# Side-chain recognition between a minibinder and TnpV

The site on the bacterial protein TnpV posed a problem of mixed chemistry. Aliphatic and aromatic side chains lay among charged and polar groups, spread across strands, loops and helices. A partner had to cover the nonpolar surface while compensating any polar groups it removed from water.

Target sequence: MELTYTKVGDYYIPDLALDDDTEYKIGVYGRMREKFLKEHHPGVYNRMVLFGELWKHLAEIDAACHERIDFLISVMAKQEGVTESSKASNQMEWVGRMNNIRNRAEEIVLRELVYT

The starting design was a helical minibinder of 92 residues: SDFTPEERKKIRYLLQAIQILLIKLAENKEKLKELEEEGGDEEEIEKRREFIELIEEAIELRIEKIKKIGKPGSPEKNAIIKQIREAVKALN

A model of the two together, with the target as the first chain:
């Protein structure tokens, strides 16, 4: 793996990694959580950085978001009659309805777990 | 490899923590320099100096944890520790 750097002002900070460590990245919801903490709760953010708790927190939030979203999608699809049978009947309508469900589920989970 | 899967996971967490600490160290050193040059609020300057010291101590604690993981003298471990120390020195 070739060395890469992160620029901070006039400084270049090397990106620290083990040789084959590219598989452990924080997912999209964890990255959203980090941005939120950094912008709106800098004291909490700084404490997590100082005590080495930030990465674990972000990884846990990201995993929880994925799990909660998947759960809400399954429940909402059942309640709203969006099924494999309806997909076979009218796939374009099915896609539209599932996208709407996913967006609503995601909005709920972001409010519950990311933007608190 | 020099490390078990459990040991690699521990080192990954420590390196990510150190990466964030190095970025924060650079940000605070840059801001401190600005405040000192402009004659900024003395309370803010002192708080920044204290935070910089805590960040540097936090980095050293993580380096010591890395040293204890795996076999002594690991080339991969020694290279990473050297890289971290050079990065800290470059911020002085």
């Amino acid at each position: 793996m070739e060395l890469t750097y992160t620029k901070v002002g006039d400084y270049y900070i090397p990106d620290l990694a083990l040789d084959d460590d590219t598989e452990y990245k924080i997912g999209v919801y964890g990255r959203m959580r980090e941005k939120f903490l950094k912008e709106h709760h800098p004291g909490v953010y700084n404490r997590m950085v100082l005590f080495g708790e930030l990465w674990k927190h972000l990884a846990e939030i990201d995993a929880a978001c994925h799990e909660r979203i998947d759960f809400l999608i399954s429940v909402m699809a059942k309640q709203e009659g969006v099924t494999e049978s309806s997909k076979a009947s009218n796939q374009m309508e099915w896609v539209g309805r599932m996208n709407n469900i996913r967006n609503r589920a995601e909005e709920i989970v972001l409010r519950e777990l990311v933007y608190t | 490899s020099d490390f078990t899967p459990e040991e690699r996971k521990k080192i990954r967490y420590l390196l990510q923590a150190i990466q964030i600490l190095l970025i924060k160290l650079a940000e605070n050193k840059e801001k401190l320099k600005e405040l000192e040059e402009e004659g900024g609020d003395e309370e803010e300057i002192e708080k920044r100096r204290e935070f910089i010291e805590l960040i540097e101590e936090a980095i050293e604690l993580r380096i010591e944890k890395i040293k204890k993981i795996g076999k002594p003298g690991s080339p991969e471990k020694n290279a990473i520790i050297k890289q971290i120390r050079e990065a800290v020195k470059a911020l002085n």

All structures and effects described here were computed, and none was confirmed by experiment. Each variant was made from the running best, initially the starting design, and compared with it.

1. Mutating leucine 15 to valine, in the binder's first helix, left predicted binding about the same. Leucine had rested against target Leu16, Ala17 and Leu18, whereas the shorter valine reached only Leu16. Full coverage of this loop appeared dispensable, but leucine was retained.

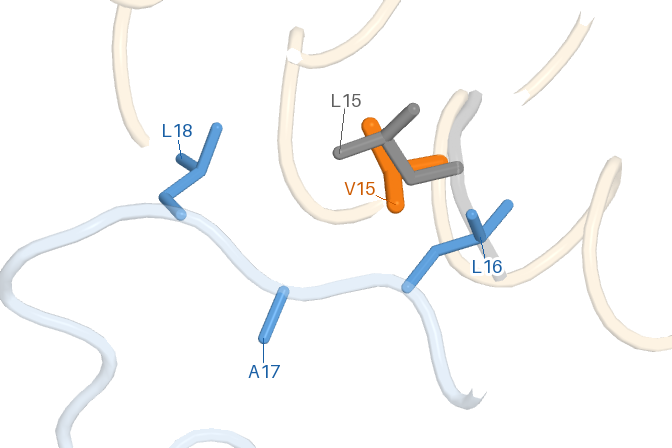
Binder leucine 15 (gray) to valine (orange), with target Leu16, Ala17 and Leu18 in blue. Only one of the repeated predictions is pictured each time, with dashes for its possible hydrogen bonds; the text counts only contacts that most of the models share.

2. Changing lysine 24 to glutamate, also in the first helix, was predicted to boost binding greatly. Lysine had made a hydrogen bond to target Asn46. Glutamate instead formed a salt bridge with target Lys38, hydrogen-bonded to Tyr45, and lay against Tyr45 and Val49. A carboxylate probably suited this helical surface because it could engage both a cation and a hydrogen-bond donor. Although binder Arg12 lost its contact with target Tyr24, and binder Gln16 its hydrogen bond to target Trp55, the variant became the running best.

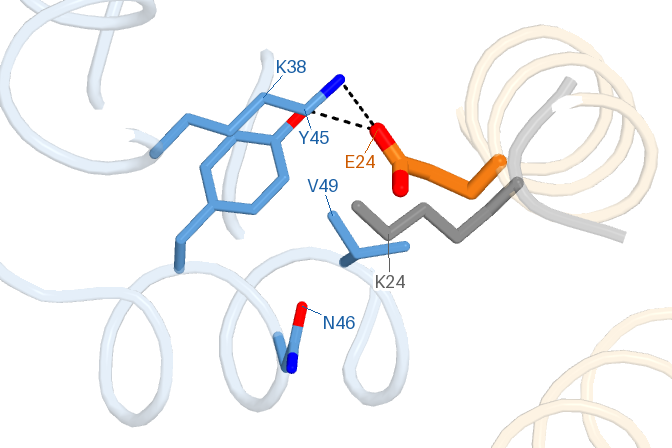
Binder lysine 24 to glutamate, with target Lys38, Tyr45, Asn46 and Val49.

3. The variant taking binder glutamate 24 to aspartate was predicted to bind far worse. No reliable bound arrangement emerged, so the new contacts could not be described. Aspartate kept the charge but was one methylene shorter, which suggested that reaching target Lys38 and Tyr45 mattered as well as being negative. Glutamate stayed.

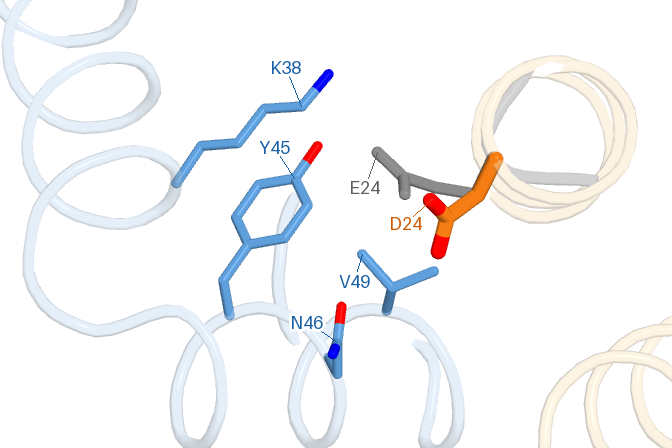
Binder glutamate 24 to aspartate, with target Lys38, Tyr45, Asn46 and Val49.

4. Mutation of isoleucine 20 to leucine, in the first helix, was predicted to diminish binding. Isoleucine had touched target Val49, Leu54 and Trp55, but its isomer met only Leu54. Since size and hydrophobicity hardly changed, the position of the branch probably determined the fit to this nonpolar cluster. The mutation was dropped.

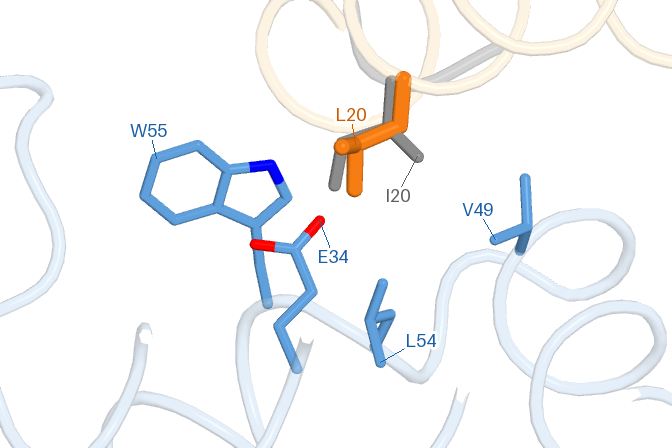
Binder isoleucine 20 to leucine, with target Glu34, Val49, Leu54 and Trp55.

5. Shortening binder glutamine 19 to asparagine had little effect on predicted binding. From the first helix, glutamine had hydrogen-bonded to the backbone of target Pro14 and Leu16. Asparagine kept the bond to Leu16 and settled against target Asp15 and Leu16, perhaps offsetting the lost bond. The running best was unchanged.

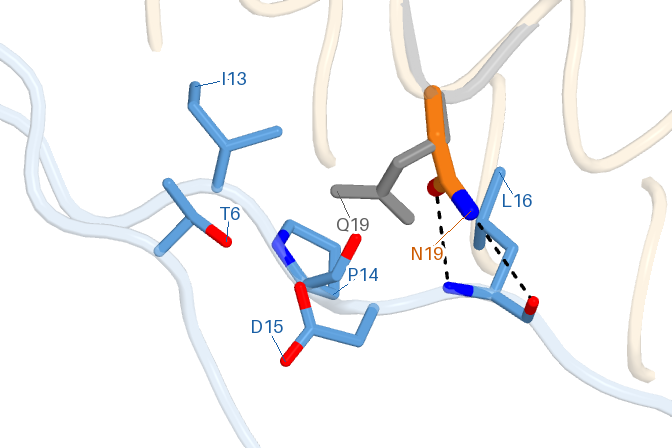
Binder glutamine 19 to asparagine, with target Pro14, Asp15 and Leu16.

6. With phenylalanine 51 changed to isoleucine in its second helix, the binder was predicted to bind much worse. The ring had covered target Asn46 and Leu50, while isoleucine found no consistent contact. The smaller, branched side chain apparently could not span the gap to the target helix, and phenylalanine was kept.

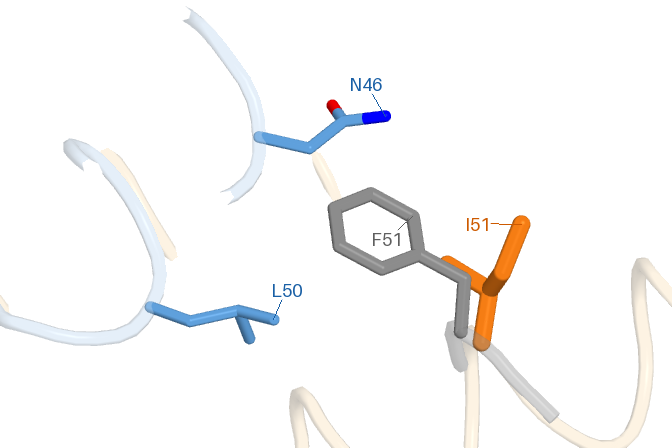
Binder phenylalanine 51 to isoleucine, with target Asn46 and Leu50.

7. Enlarging alanine 90 to tryptophan, in the binder's third helix, was predicted to be roughly neutral. Alanine had only grazed target Tyr11, and the indole now leaned on it. The added aromatic contact brought no evident benefit and was not carried forward.

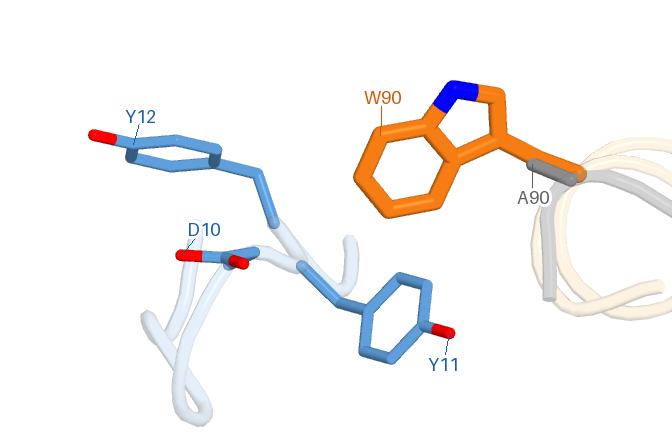
Binder alanine 90 to tryptophan, with target Asp10, Tyr11 and Tyr12.

8. The first-helix mutation of glutamine 16 to arginine was predicted to boost binding. Glutamine had rested on target Trp55. Arginine preserved that contact, added target Tyr24 and formed a salt bridge with target Asp21. Its long chain and positive tip plausibly suited a patch where aromatic rings adjoined an acidic loop. Nearby, binder Arg12 moved its salt bridge from target Asp21 to Asp20 and gained target Leu18, while binder Glu76 let go of target Leu18 and the Asp19 backbone. This variant, which also carried Glu24, became the running best.

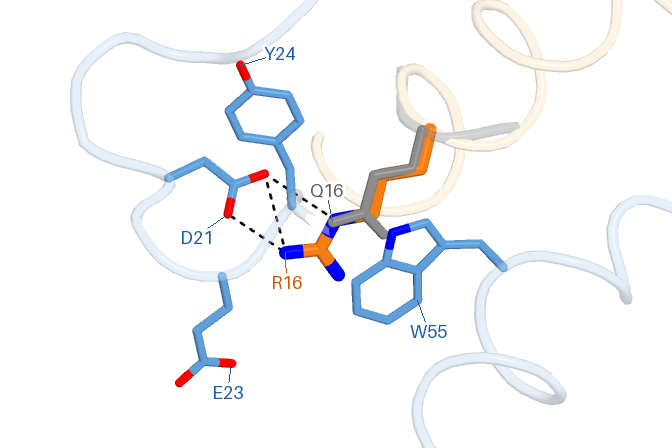
Binder glutamine 16 to arginine, with target Asp21, Glu23, Tyr24 and Trp55.

9. Predicted binding hardly moved on changing leucine 54 to phenylalanine in the binder's second helix. Both side chains lay against target Leu50, and the larger ring found no further partner. Leucine seemed sufficient and remained in place.

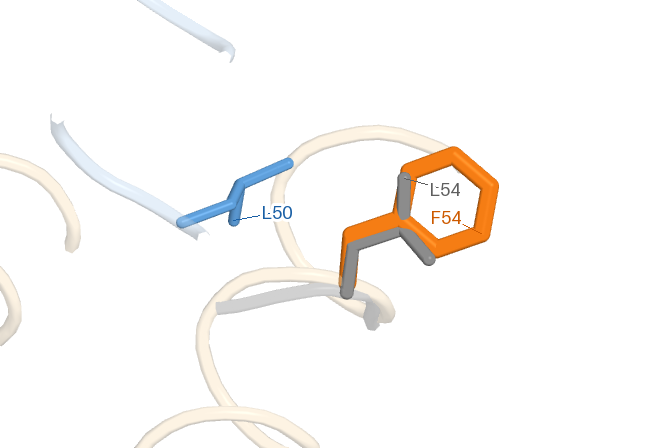
Binder leucine 54 to phenylalanine, with target Leu50.

10. Mutating the neighbouring binder isoleucine 55 to lysine was predicted to diminish binding. Isoleucine had only brushed target Leu50, and lysine made similarly faint contact with target Asn46, Val49 and Leu50. However, binder Phe51 lost its hold on target Asn46 and Leu50, and binder Glu24 came near the like charge of target Glu34. The harm may therefore have been indirect, with a charged side chain disturbing adjacent packing. Isoleucine was retained.

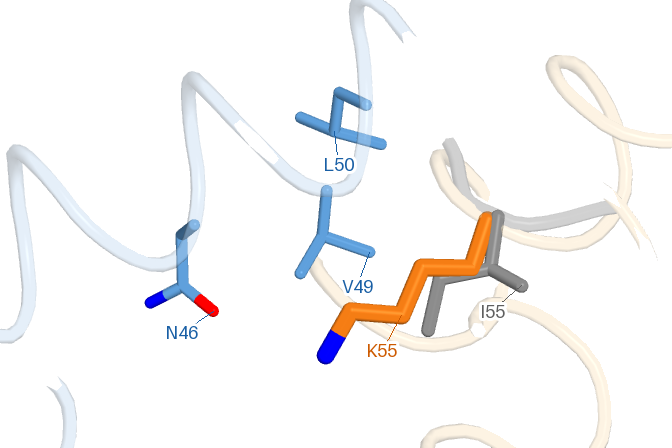
Binder isoleucine 55 to lysine, with target Asn46, Val49 and Leu50.

11. Trimming isoleucine 11 to valine, in the binder's first helix, made no appreciable difference to predicted binding. Valine still reached target Leu18, although binder Arg12 no longer did. The extra carbon appeared unnecessary, but the running best stood.

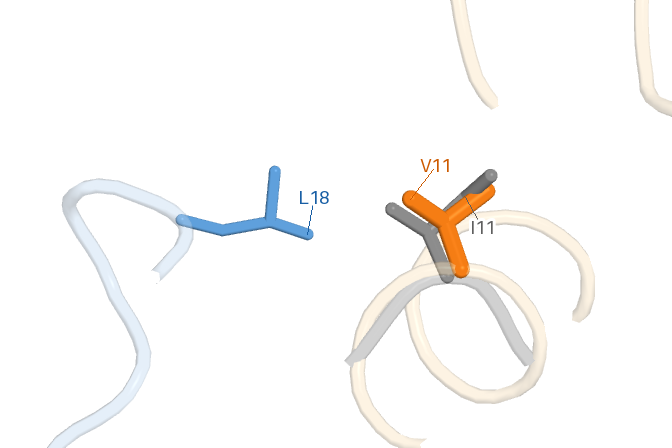
Binder isoleucine 11 to valine, with target Leu18.

12. The variant changing leucine 91 to phenylalanine, in the third helix, was predicted to bind about equally well. Either residue covered Tyr11 and Ile13 on a target strand, suggesting that this patch accepted aliphatic and aromatic partners alike. Leucine stayed.

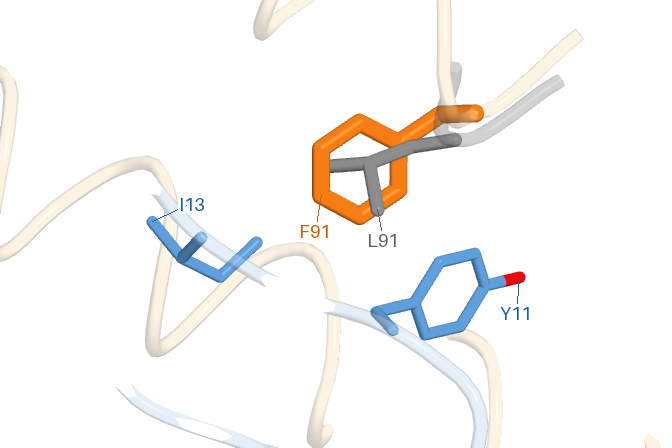
Binder leucine 91 to phenylalanine, with target Tyr11 and Ile13.

13. After mutation of leucine 21 to threonine in the first helix, the binder was predicted to bind worse. Leucine had spanned target Val49 and Leu50, whereas threonine touched only Val49. Binder Arg62 also shifted a hydrogen bond from the backbone of target Phe51 to that of Val49, and binder Ile84 lost target Leu16. A smaller, more polar residue probably covered this hydrophobic surface poorly, and it was not adopted.

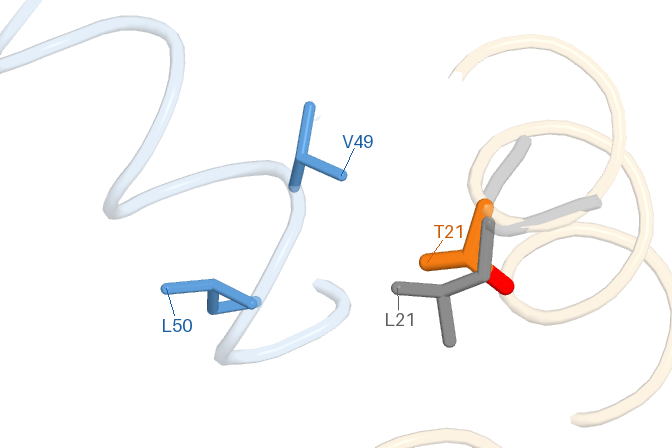
Binder leucine 21 to threonine, with target Val49 and Leu50.

14. Changing binder glutamine 19 to serine left predicted binding essentially level. The bonds to the backbone of target Pro14 and Leu16 gave way to a hydrogen bond with target Tyr24. Together with the asparagine variant, this suggested that different polar residues could find comparable partners here. Glutamine was kept.

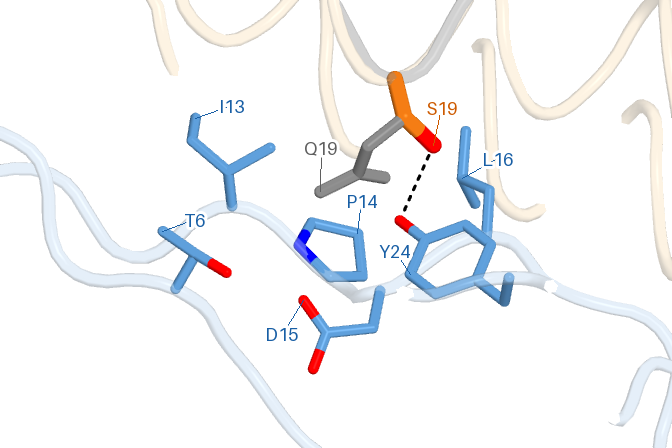
Binder glutamine 19 to serine, with target Pro14, Leu16 and Tyr24.

15. Mutation of alanine 17 to valine, in the binder's first helix, was predicted neither to boost nor to diminish binding appreciably. Valine turned a marginal approach to target Gly52 into direct packing. Meanwhile, binder Tyr13 left target Trp55 to hydrogen-bond with the Gly52 backbone, and binder Leu21 lost target Leu50. Gains and losses may have cancelled, and alanine remained.

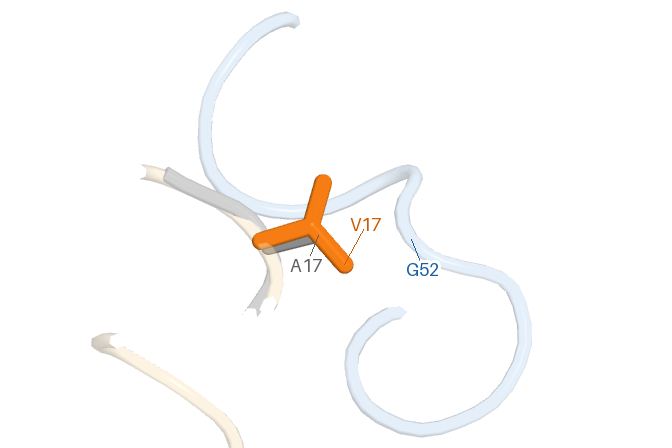
Binder alanine 17 to valine, with target Gly52.

16. Changing binder arginine 16 to threonine was predicted to diminish binding sharply. Threonine still touched target Trp55 but lost target Tyr24 and the salt bridge to Asp21. Binder Arg12 and Tyr13 also parted from target Leu18 and Trp55, respectively, and binder Glu76 approached the like-charged target Asp19. As with glutamine, a shorter neutral residue seemed unable to link the aromatic and acidic groups. Arginine was retained.

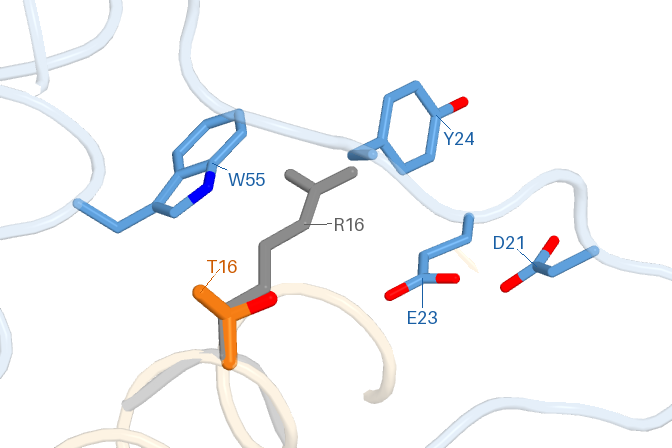
Binder arginine 16 to threonine, with target Asp21, Glu23, Tyr24 and Trp55.

17. The variant taking tyrosine 13 to glutamate, in the first helix, was predicted to bind much as before. Tyrosine had rested against target Trp55, while glutamate had no lasting partner. The ring may have been redundant because binder Arg16 and Ile20 also covered that tryptophan. The mutation was not carried forward.

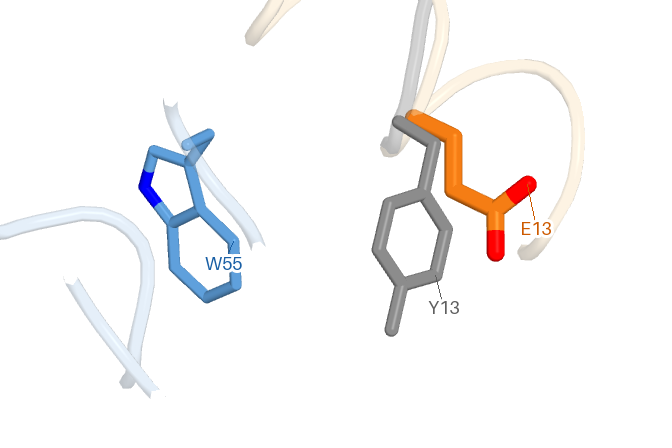
Binder tyrosine 13 to glutamate, with target Trp55.

The best design overall combined lysine 24 to glutamate with glutamine 16 to arginine. It was predicted to bind far better than the starting design, and its interface was modelled with confidence.

Final sequence: SDFTPEERKKIRYLLRAIQILLIELAENKEKLKELEEEGGDEEEIEKRREFIELIEEAIELRIEKIKKIGKPGSPEKNAIIKQIREAVKALN

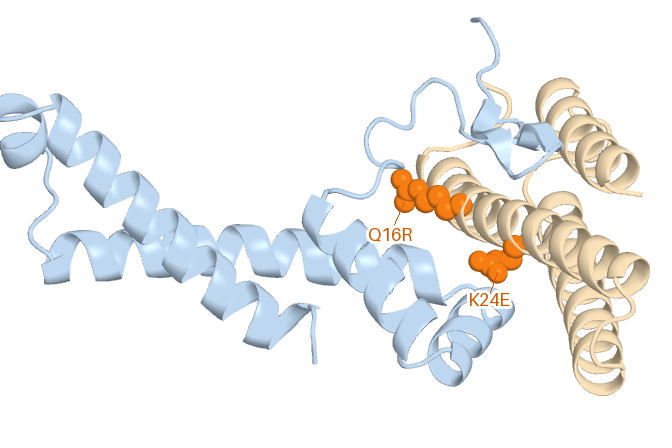
The final complex, with the target in pale blue, the binder in pale orange, and the side chains of binder Arg16 and Glu24 as orange spheres.

The predictions favored a nonpolar interface flanked by long, complementary charged side chains. Binder position 24 did best with glutamate, which reached target Lys38 and Tyr45, and position 16 with arginine, which linked target Asp21 to Tyr24 and Trp55. The nonpolar contact relied on a beta-branched isoleucine at binder position 20, a leucine at 21 and an aromatic ring at 51, which together covered target Val49, Leu50, Leu54 and Trp55.

The predictions disfavored lysine or the shorter aspartate at binder position 24, shorter neutral residues at 16, altered branching at 20, a small polar residue at 21, loss of the ring at 51 and lysine in place of isoleucine at 55. Binder positions 11, 13, 15, 17, 19, 54, 90 and 91 tolerated the mutations tried, and added bulk at 17, 54, 90 or 91 brought no predicted gain.